# Reading an antibody interface with a hemerythrin-like protein

The target, a hemerythrin-like domain-containing protein from Clostridium: MLGLFTDRLLICVDKIDEQHIKLFNAIEQFREACNDRDWDEVIRVFNFLKVYFENHFKDEEEYMVKYMYSGYEEHKAEHNLFLRKIYAFDSVLKMNYISITKIMEMNEFFTENFVMHLSEVDSKLGVFLNDKL

The starting antibody Fv: VH: QVQLQQWGAGLLKPSETLSLTCAVYGGSLSGYSWSWIRQPPGKGLEWIGEIKHSGRTKYNPSLKSRVTMSVDTSKNQFSLKVSSVTAADTAVYFCARLDIFQLYLDVWGKGTTVTVSS VL: QSVLTQPPSASGTPGQRVSISCSGSSSKFRGYLVWWYQQLPGTAPKLLIFFNKIRPSGVPDRFSGSKSGTSASLAISGLRSEDEADYYCAAQLSLGSGMVFGTGTKVTVL

Predicted complex (target, then binder):
């Protein structure tokens, strides 16, 4: 996954691009921990992902407001939906046991939904910001 | 402040097994990958491999047949063994920490000189 | 077998700009991310640049990195005597193969 994150996914805003790269890597670390059945590590990486997505989306939204991005409301709605799914998974991980089925759902969510968010939602923001910055 | 202290036998004969240990002070093994890197005299750096506290390893393909790494979580240590050494294994050996979220080697040991006699 | 090739040396006088190239022998290098490490004499390496061009906190802005195609570059502007060191690029080739370091460049401040 990290080796597949190439220049074409960059939006050319250094802070956001650094965050995207770190998120891709953390998603891979989550997948590895799940495959190893290292549940303490699964929880640690998930907690990193939760906080990092919160901060990452907040940083993107600040750029959108600062430069008056017309897609702000639609983009923020995608962020809120993404975070609600993360919070649902957070509740599952606070239980005394972790279902393999739920772990597989988390892996699929991070892998598929983040890539889709980058390619379909953040790419539009990237085009806009590069015109303004 | 995280510190790495490393030790092991510094003088070996050909065909012996090199064994080095790195102890981690001021931090946990979890959340990081733990690497060994070597530097032959007057030459550049060569990555040997890395290990996570789970025991998951990755090795340099050119060395993989001779390298074994291990972790001892109770002692907060990780180790390197290189079997069947030759003079080509003479080097300074560094242990280092990779932050799995920041993705760079952020803490290094001071190095251990290993000489394989001729 | 993948090698990251750097010039063996580079030099400049104080205040000058010095650039160090890092070239991959494989076309796959185009998709790789590049790190730069500084090694002062008798010490372990220290990170200068990661993800091709990003400086970690505490690294002076006179250090800059770039990557284009199969080549990456580290530039040191406003060269100072304290910059005299060996410099290594590194890349992560693929999942499971780990990190590869470049051949190293000795920077001399004249």
């Amino acid at each position: 996954m990290l080796g597949l994150f190439t220049d074409r996914l960059l939006i050319c805003v250094d802070k956001i691009d650094e965050q995207h790269i770190k998120l891709f890597n953390a998603i891979e670390q989550f997948r590895e921990a799940c495959n190893d059945r290292d549940w303490d590590e699964v929880i640690r990486v998930f907690n990193f992902l939760k906080v990092y997505f919160e901060n990452h989306f907040k940083d993107e939204e600040e750029y959108m407001v600062k430069y008056m991005y017309s897609g702000y409301e639609e983009h923020k709605a995608e962020h809120n939906l993404f975070l609600r799914k993360i919070y649902a998974f957070d509740s599952v991980l606070k239980m005394n046991y972790i279902s393999i089925t739920k772990i597989m759902e988390m892996n699929e969510f991070f892998t598929e939904n983040f890539v889709m968010h980058l390619s379909e939602v953040d790419s539009k923001l990237g085009v806009f910001l590069n015109d303004k910055l | 402040q995280v510190q790495l202290q490393q030790w092991g036998a510094g003088l070996l004969k050909p065909s012996e097994t090199l064994s080095l240990t790195c102890a981690v002070y001021g931090g946990s093994l979890s959340g990081y990958s733990w690497s060994w890197i070597r530097q032959p005299p007057g030459k550049g750096l060569e990555w040997i491999g890395e290990i996570k506290h789970s025991g998951r390893t990755k090795y340099n393909p050119s060395l993989k047949s001779r390298v074994t790494m291990s972790v001892d979580t109770s002692k907060n240590q990780f180790s390197l063994k290189v079997s069947s050494v030759t003079a080509a294994d003479t080097a300074v050996y560094f242990c280092a920490r990779l932050d799995i979220f920041q993705l760079y080697l952020d803490v290094w040991g001071k190095g251990t000189t290993v000489t394989v006699s001729s | 077998q993948s090698v990251l090739t750097q010039p063996p040396s580079a030099s400049g006088t104080p205040g000058q700009r010095v650039s160090i190239s890092c070239s991959g022998s494989s076309s796959k290098f185009r998709g790789y991310l590049v790190w730069w490490y500084q090694q002062l004499p008798g010490t372990a390496p220290k990170l200068l640049i990661f993800f091709n061009k990003i400086r970690p906190s505490g690294v002076p802005d006179r250090f800059s990195g770039s990557k284009s195609g199969t080549s990456a570059s580290l530039a040191i502007s406003g060269l100072r005597s304290e910059d005299e060191a060996d410099y290594y690029c590194a890349a992560q080739l693929s999942l499971g193969s780990g990190m590869v370091f470049g051949t190293g460049t000795k920077v001399t401040v004249l």

Antibody residues carry H: or L: for the heavy or light chain, numbered sequentially along each, while target residues have no prefix. All structures and outcomes here came from a predictive model, and real binding may differ.

The site was largely helical. The light chain met D14, E18, I21, K22 and E28, CDR-H3 lay against N25, A26, Q29, V45 and F48, and CDR-H2 faced the acidic E32, D36 and D38. Each round made replacements in the incumbent, the best design so far.

## The acidic edge and the hydrophobic center

In round 1, H:K52Y + L:L95H was a large step backward from the starting design in predicted binding. H:K52 had hydrogen-bonded to Q29 and formed a salt bridge with E32, while L:L95 had rested against E28. The variant could not be placed reliably. Losing a positive charge beside E32 was a plausible cost, but the two replacements could not be separated.

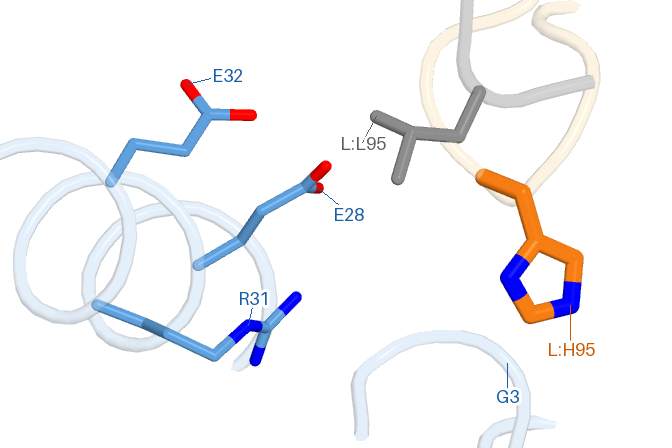
L:L95H near G3, E28, R31 and E32, with the old side chain gray, the new one orange and target residues blue. Dashes in these pictures mark polar contacts in a single prediction; the text follows the consensus of the predictions, so the two can differ.

Applied to the same design in round 2, H:H53E + H:F101D strongly disfavored modelled binding. H:H53 had hydrogen-bonded to D38, and H:F101 had nestled among A26, V45 and F48. No dependable pose emerged. Presumably one new carboxylate faced another acid and the other a nonpolar patch, both poor surroundings for negative charge.

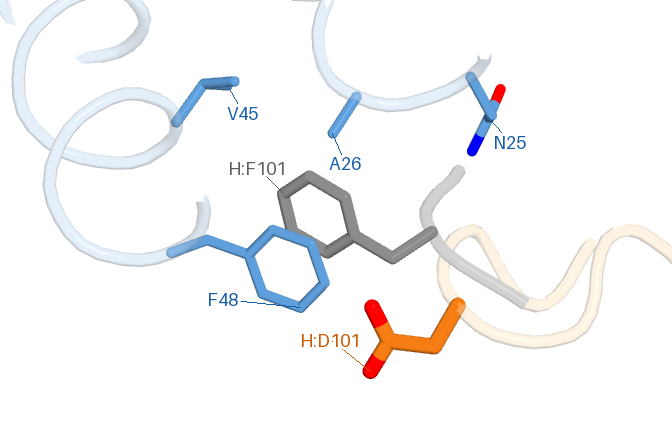
H:F101D beside target residues N25, A26, V45 and F48.

## CDR-L1, the flanking salt bridges and the central ring

With L:Y32I in round 3, engagement with the target was predicted to be greatly enhanced. The tyrosine had made no consistent contact, and the isoleucine only grazed F5. Elsewhere, the backbone hydrogen bond to N25 passed from H:I100 to H:F101, which also gained packing against Q29, and H:Q102 settled against K22. Removing the bulky ring may have let the neighboring loops seat better. This variant became the incumbent.

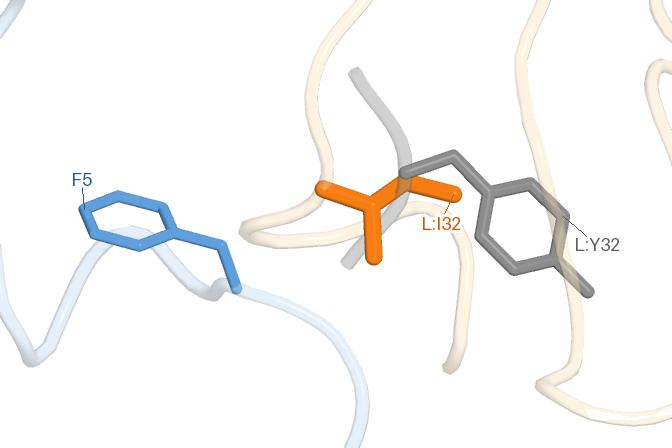
L:Y32I beside target residue F5.

In the model, round 4's H:R56Y appeared to leave the antibody far worse at binding. The arginine had lain along E32 and paired with D36, whereas the tyrosine variant had no trustworthy pose. A rigid, neutral ring probably suited this acidic edge poorly.

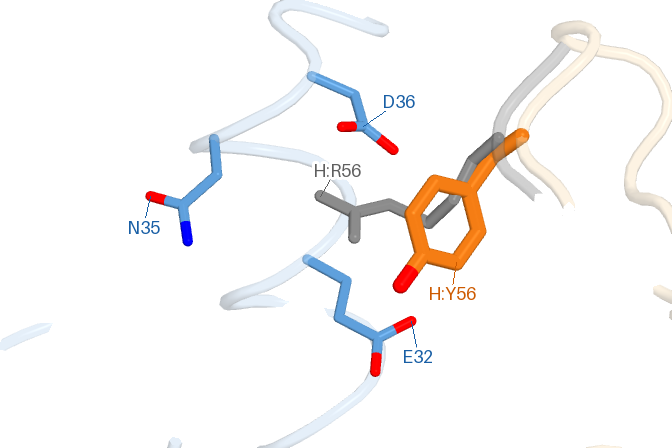
H:R56Y beside target residues E32, N35 and D36.

The model said that L:K53N, in round 5, weakened the interface. The lysine's salt bridge to D14 vanished, and the shorter, uncharged asparagine found no lasting partner. H:F101 also lost packing against A26 and Q29, and H:Q102 against K22, suggesting that a peripheral charge pair helped hold the center in place.

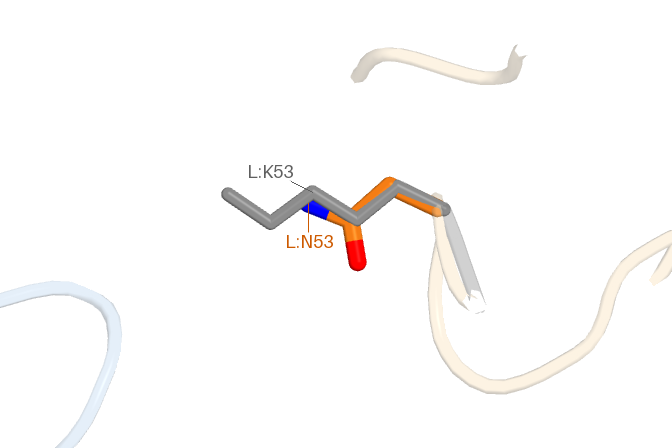
L:K53N, with the old binder laid onto the new pose and no target residue near enough to draw.

In round 6, H:F101H was likely a major setback. Phenylalanine had touched A26, Q29, V45 and F48 while its backbone bonded to N25. With histidine, the complex could not be modelled with confidence. The smaller, more polar ring was probably a poor cover for this hydrophobic patch.

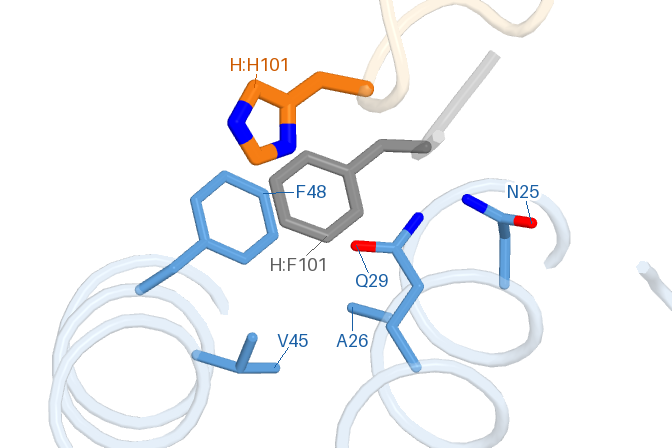
H:F101H among target residues N25, A26, Q29, V45 and F48.

## The light chain at the target's N-terminus

For predicted binding, round 7's L:G31R + L:L95G was a long step back from the incumbent. There, L:G31 had shared a backbone-to-backbone hydrogen bond with D7, and L:L95 had leaned on G3 and L4. Neither new residue kept a stable contact, although L:F50 gained packing against E18. Either glycine's backbone freedom or leucine's nonpolar bulk could have been the important loss.

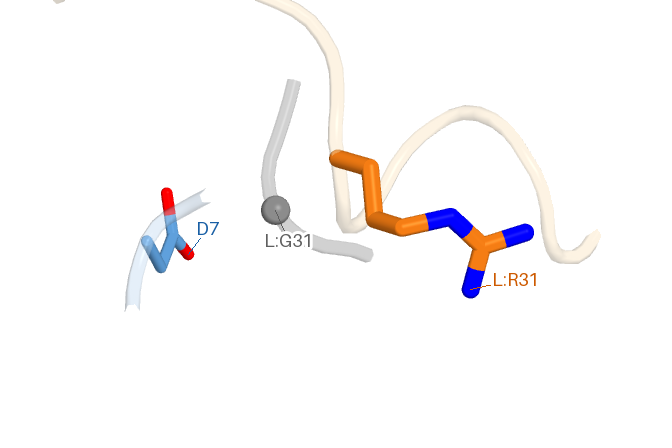
L:G31R beside target residue D7.

Made in the incumbent in round 8, L:S94N heavily disfavored computed binding. Serine had only brushed L4, and asparagine made no persistent contact. So small a contact change did not explain the result.

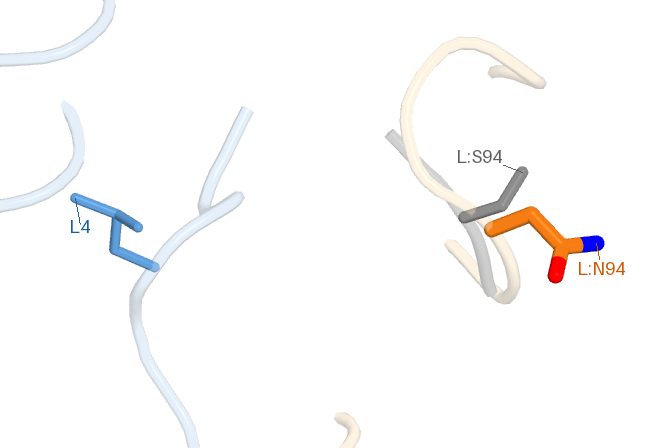
L:S94N beside target residue L4.

When the antibody took on L:S94F in round 9, its engagement was expected to be severely impaired. The phenylalanine found no regular partner, and the pose shifted. The N25 backbone bond returned to H:I100, and the CDR-H3 packing gained in round 3 disappeared. With two larger residues faring badly, this position seemed to have little room to spare.

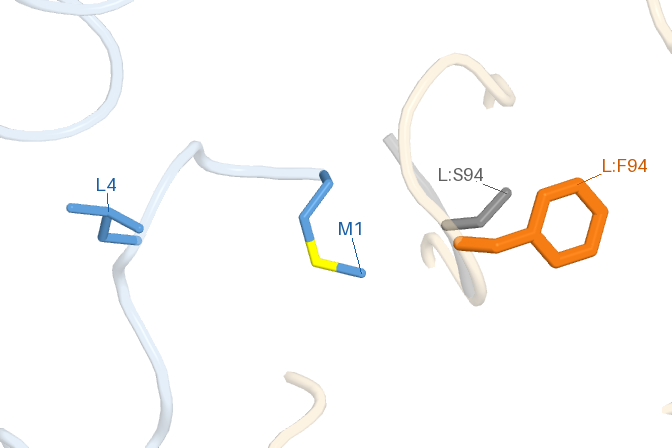
L:S94F near target residues M1 and L4.

## The heavy chain across the helices

In round 10, H:I100Y + H:F101Y appeared to make the modelled antibody a better binder. H:I100 had simply rested on Q29. H:Y100 kept that contact, added a backbone hydrogen bond to Q29, reached V45, and both touched and hydrogen-bonded to E41. H:Y101 retained N25, A26 and F48 but gave up Q29 and V45, while L:L95 picked up M1. Tyrosine's ring and hydroxyl may have suited this boundary between nonpolar and charged surface. Both replacements entered the incumbent.

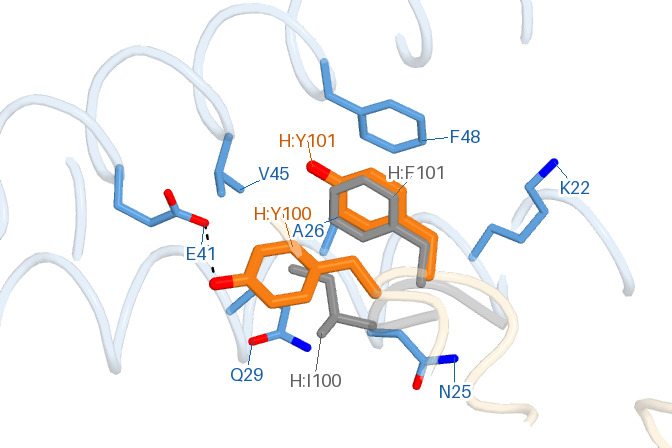
H:I100Y + H:F101Y among target residues K22, N25, A26, Q29, E41, V45 and F48.

According to the model, H:G31N in round 11 left the interface about as strong as before. The hydrogen bond to E41 persisted, as it used the backbone. H:S54 gained contact with D36, while H:S30 lost its hydrogen bond to R44. The incumbent stayed.

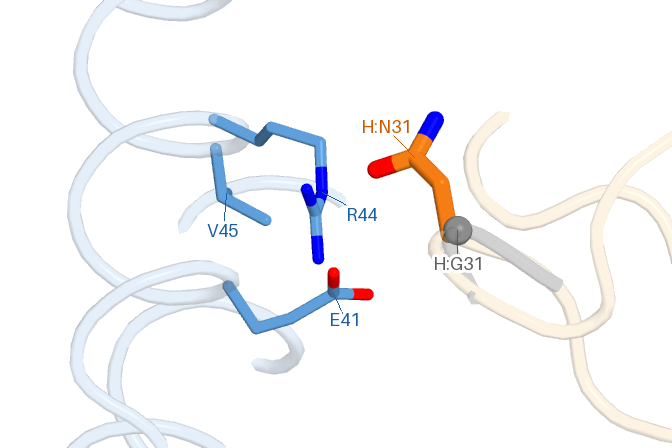
H:G31N beside target residues E41, R44 and V45.

Round 12's H:R56N + L:F50Y was likely a wash, and was not kept. H:N56 gave up E32 and exchanged the D36 salt bridge for a hydrogen bond and packing. L:Y50 turned a glancing contact with E18 into a hydrogen bond. A small polar residue may have been adequate beside D36, or one replacement may have offset the other.

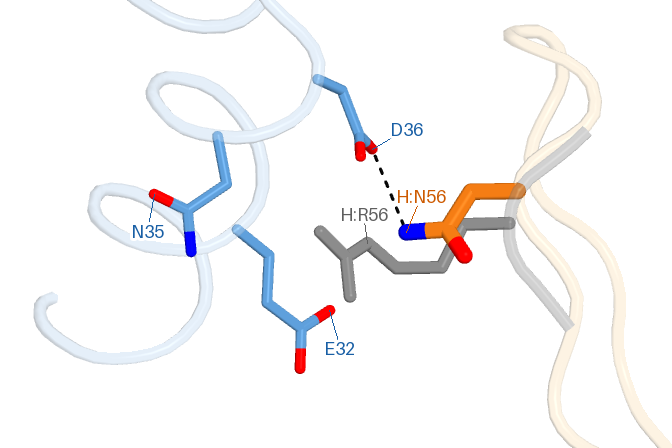
H:R56N beside target residues E32, N35 and D36.

In terms of computed binding, H:G31D + H:L103I in round 13 fell far behind the incumbent. Where glycine had bonded to E41, aspartate formed a salt bridge with R44 but brought its negative charge close to E41. H:I103 lay against N25 as leucine had. The H:S30 bond to R44 was lost, as were H:Y100's backbone bond to Q29 and contact with V45. Repulsion may have outweighed the new bridge, though isoleucine's branching could also have disturbed CDR-H3.

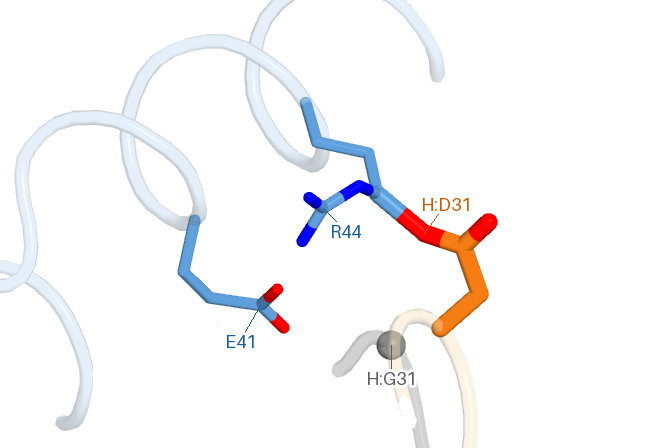
H:G31D beside target residues E41 and R44.

Applied in round 14, H:R56K + L:L95D disfavored predicted binding. Lysine kept the D36 salt bridge but no longer lay along E32, and aspartate lost leucine's contacts with M1, G3 and L4. H:Y100 again lost its Q29 bond and V45 contact. Putting a charge in place of nonpolar packing seemed the likelier cause, though it was not tested alone.

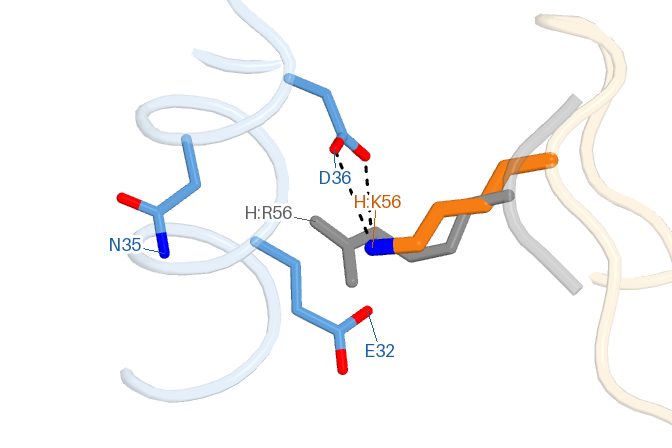
H:R56K beside target residues E32, N35 and D36.

With H:K52R + L:S94G in round 15, engagement was predicted to be sharply impaired. Arginine reproduced lysine's bonds to Q29 and E32, and glycine skimmed L4 as serine had. The same H:Y100 contacts slipped, but this hardly explained so large a drop. Glycine may have loosened CDR-L3, or the bulkier arginine may have nudged its neighbors.

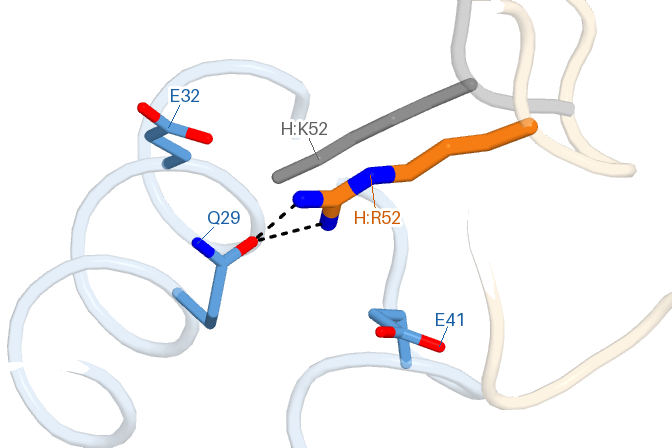
H:K52R beside target residues Q29, E32 and E41.

## Around K22 and E41

In the model, round 16's H:Y100I + H:Q102N appeared to leave the antibody better at binding. The restored isoleucine kept only the packing against Q29, and asparagine sat against K22 as glutamine had. H:S30 lost its bond to R44. The contacts did not explain the gain, but they showed that H:Y100's extra interactions were dispensable in this setting. The pair was carried forward.

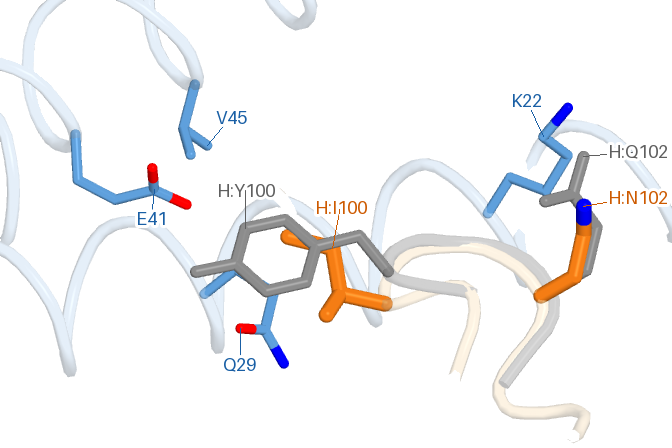
H:Y100I + H:Q102N among target residues K22, Q29, E41 and V45.

The model indicated that H:S30R + L:F51L, in round 17, weakened the interface. Serine had scarcely reached R44, whereas arginine formed salt bridges with D38 and E41. Leucine, however, kept only I21 from a surface of E18, I21 and K22 that phenylalanine had covered. Other packing rearranged, and H:K58 lost its salt bridge to E32. The new charge pairs apparently did not repay these losses.

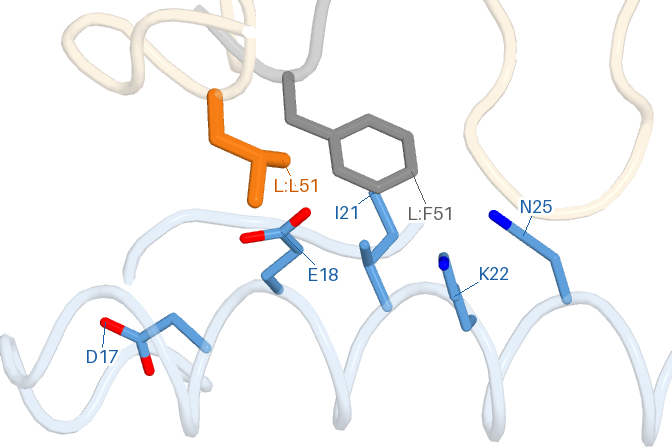
L:F51L near target residues D17, E18, I21, K22 and N25.

## The whole interface

The best design came from round 16. It carried L:Y32I + H:F101Y + H:Q102N and was predicted to bind far better than the start, with a confidently modelled interface.

Its sequence: VH: QVQLQQWGAGLLKPSETLSLTCAVYGGSLSGYSWSWIRQPPGKGLEWIGEIKHSGRTKYNPSLKSRVTMSVDTSKNQFSLKVSSVTAADTAVYFCARLDIYNLYLDVWGKGTTVTVSS VL: QSVLTQPPSASGTPGQRVSISCSGSSSKFRGILVWWYQQLPGTAPKLLIFFNKIRPSGVPDRFSGSKSGTSASLAISGLRSEDEADYYCAAQLSLGSGMVFGTGTKVTVL

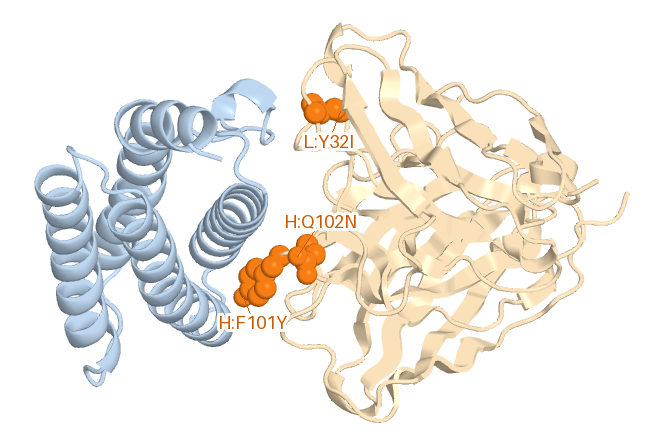
The final complex, with the target pale blue, the binder pale orange and side chains that differ from the start as orange spheres.

The predictions favored phenylalanine or tyrosine at H:101 over A26 and F48, flanked by H:I100 on Q29, H:N102 on K22 and H:L103 on N25. At the acidic edges they favored positive charge, with H:K52 and H:K58 at E32, H:R56 at D36 and L:K53 at D14, although H:N56 was tolerated alongside L:Y50. The light chain did best with isoleucine at L:32 and serine at L:94, despite their scant contacts, and with L:G31 at D7, L:F51 over I21 and L:L95 against G3 and L4.

Single replacements argued against histidine at H:101, tyrosine at H:56, losing the charge at L:53 and enlarging L:94. Paired replacements argued, less directly, against putting acids on nonpolar patches or beside the target's own carboxylates.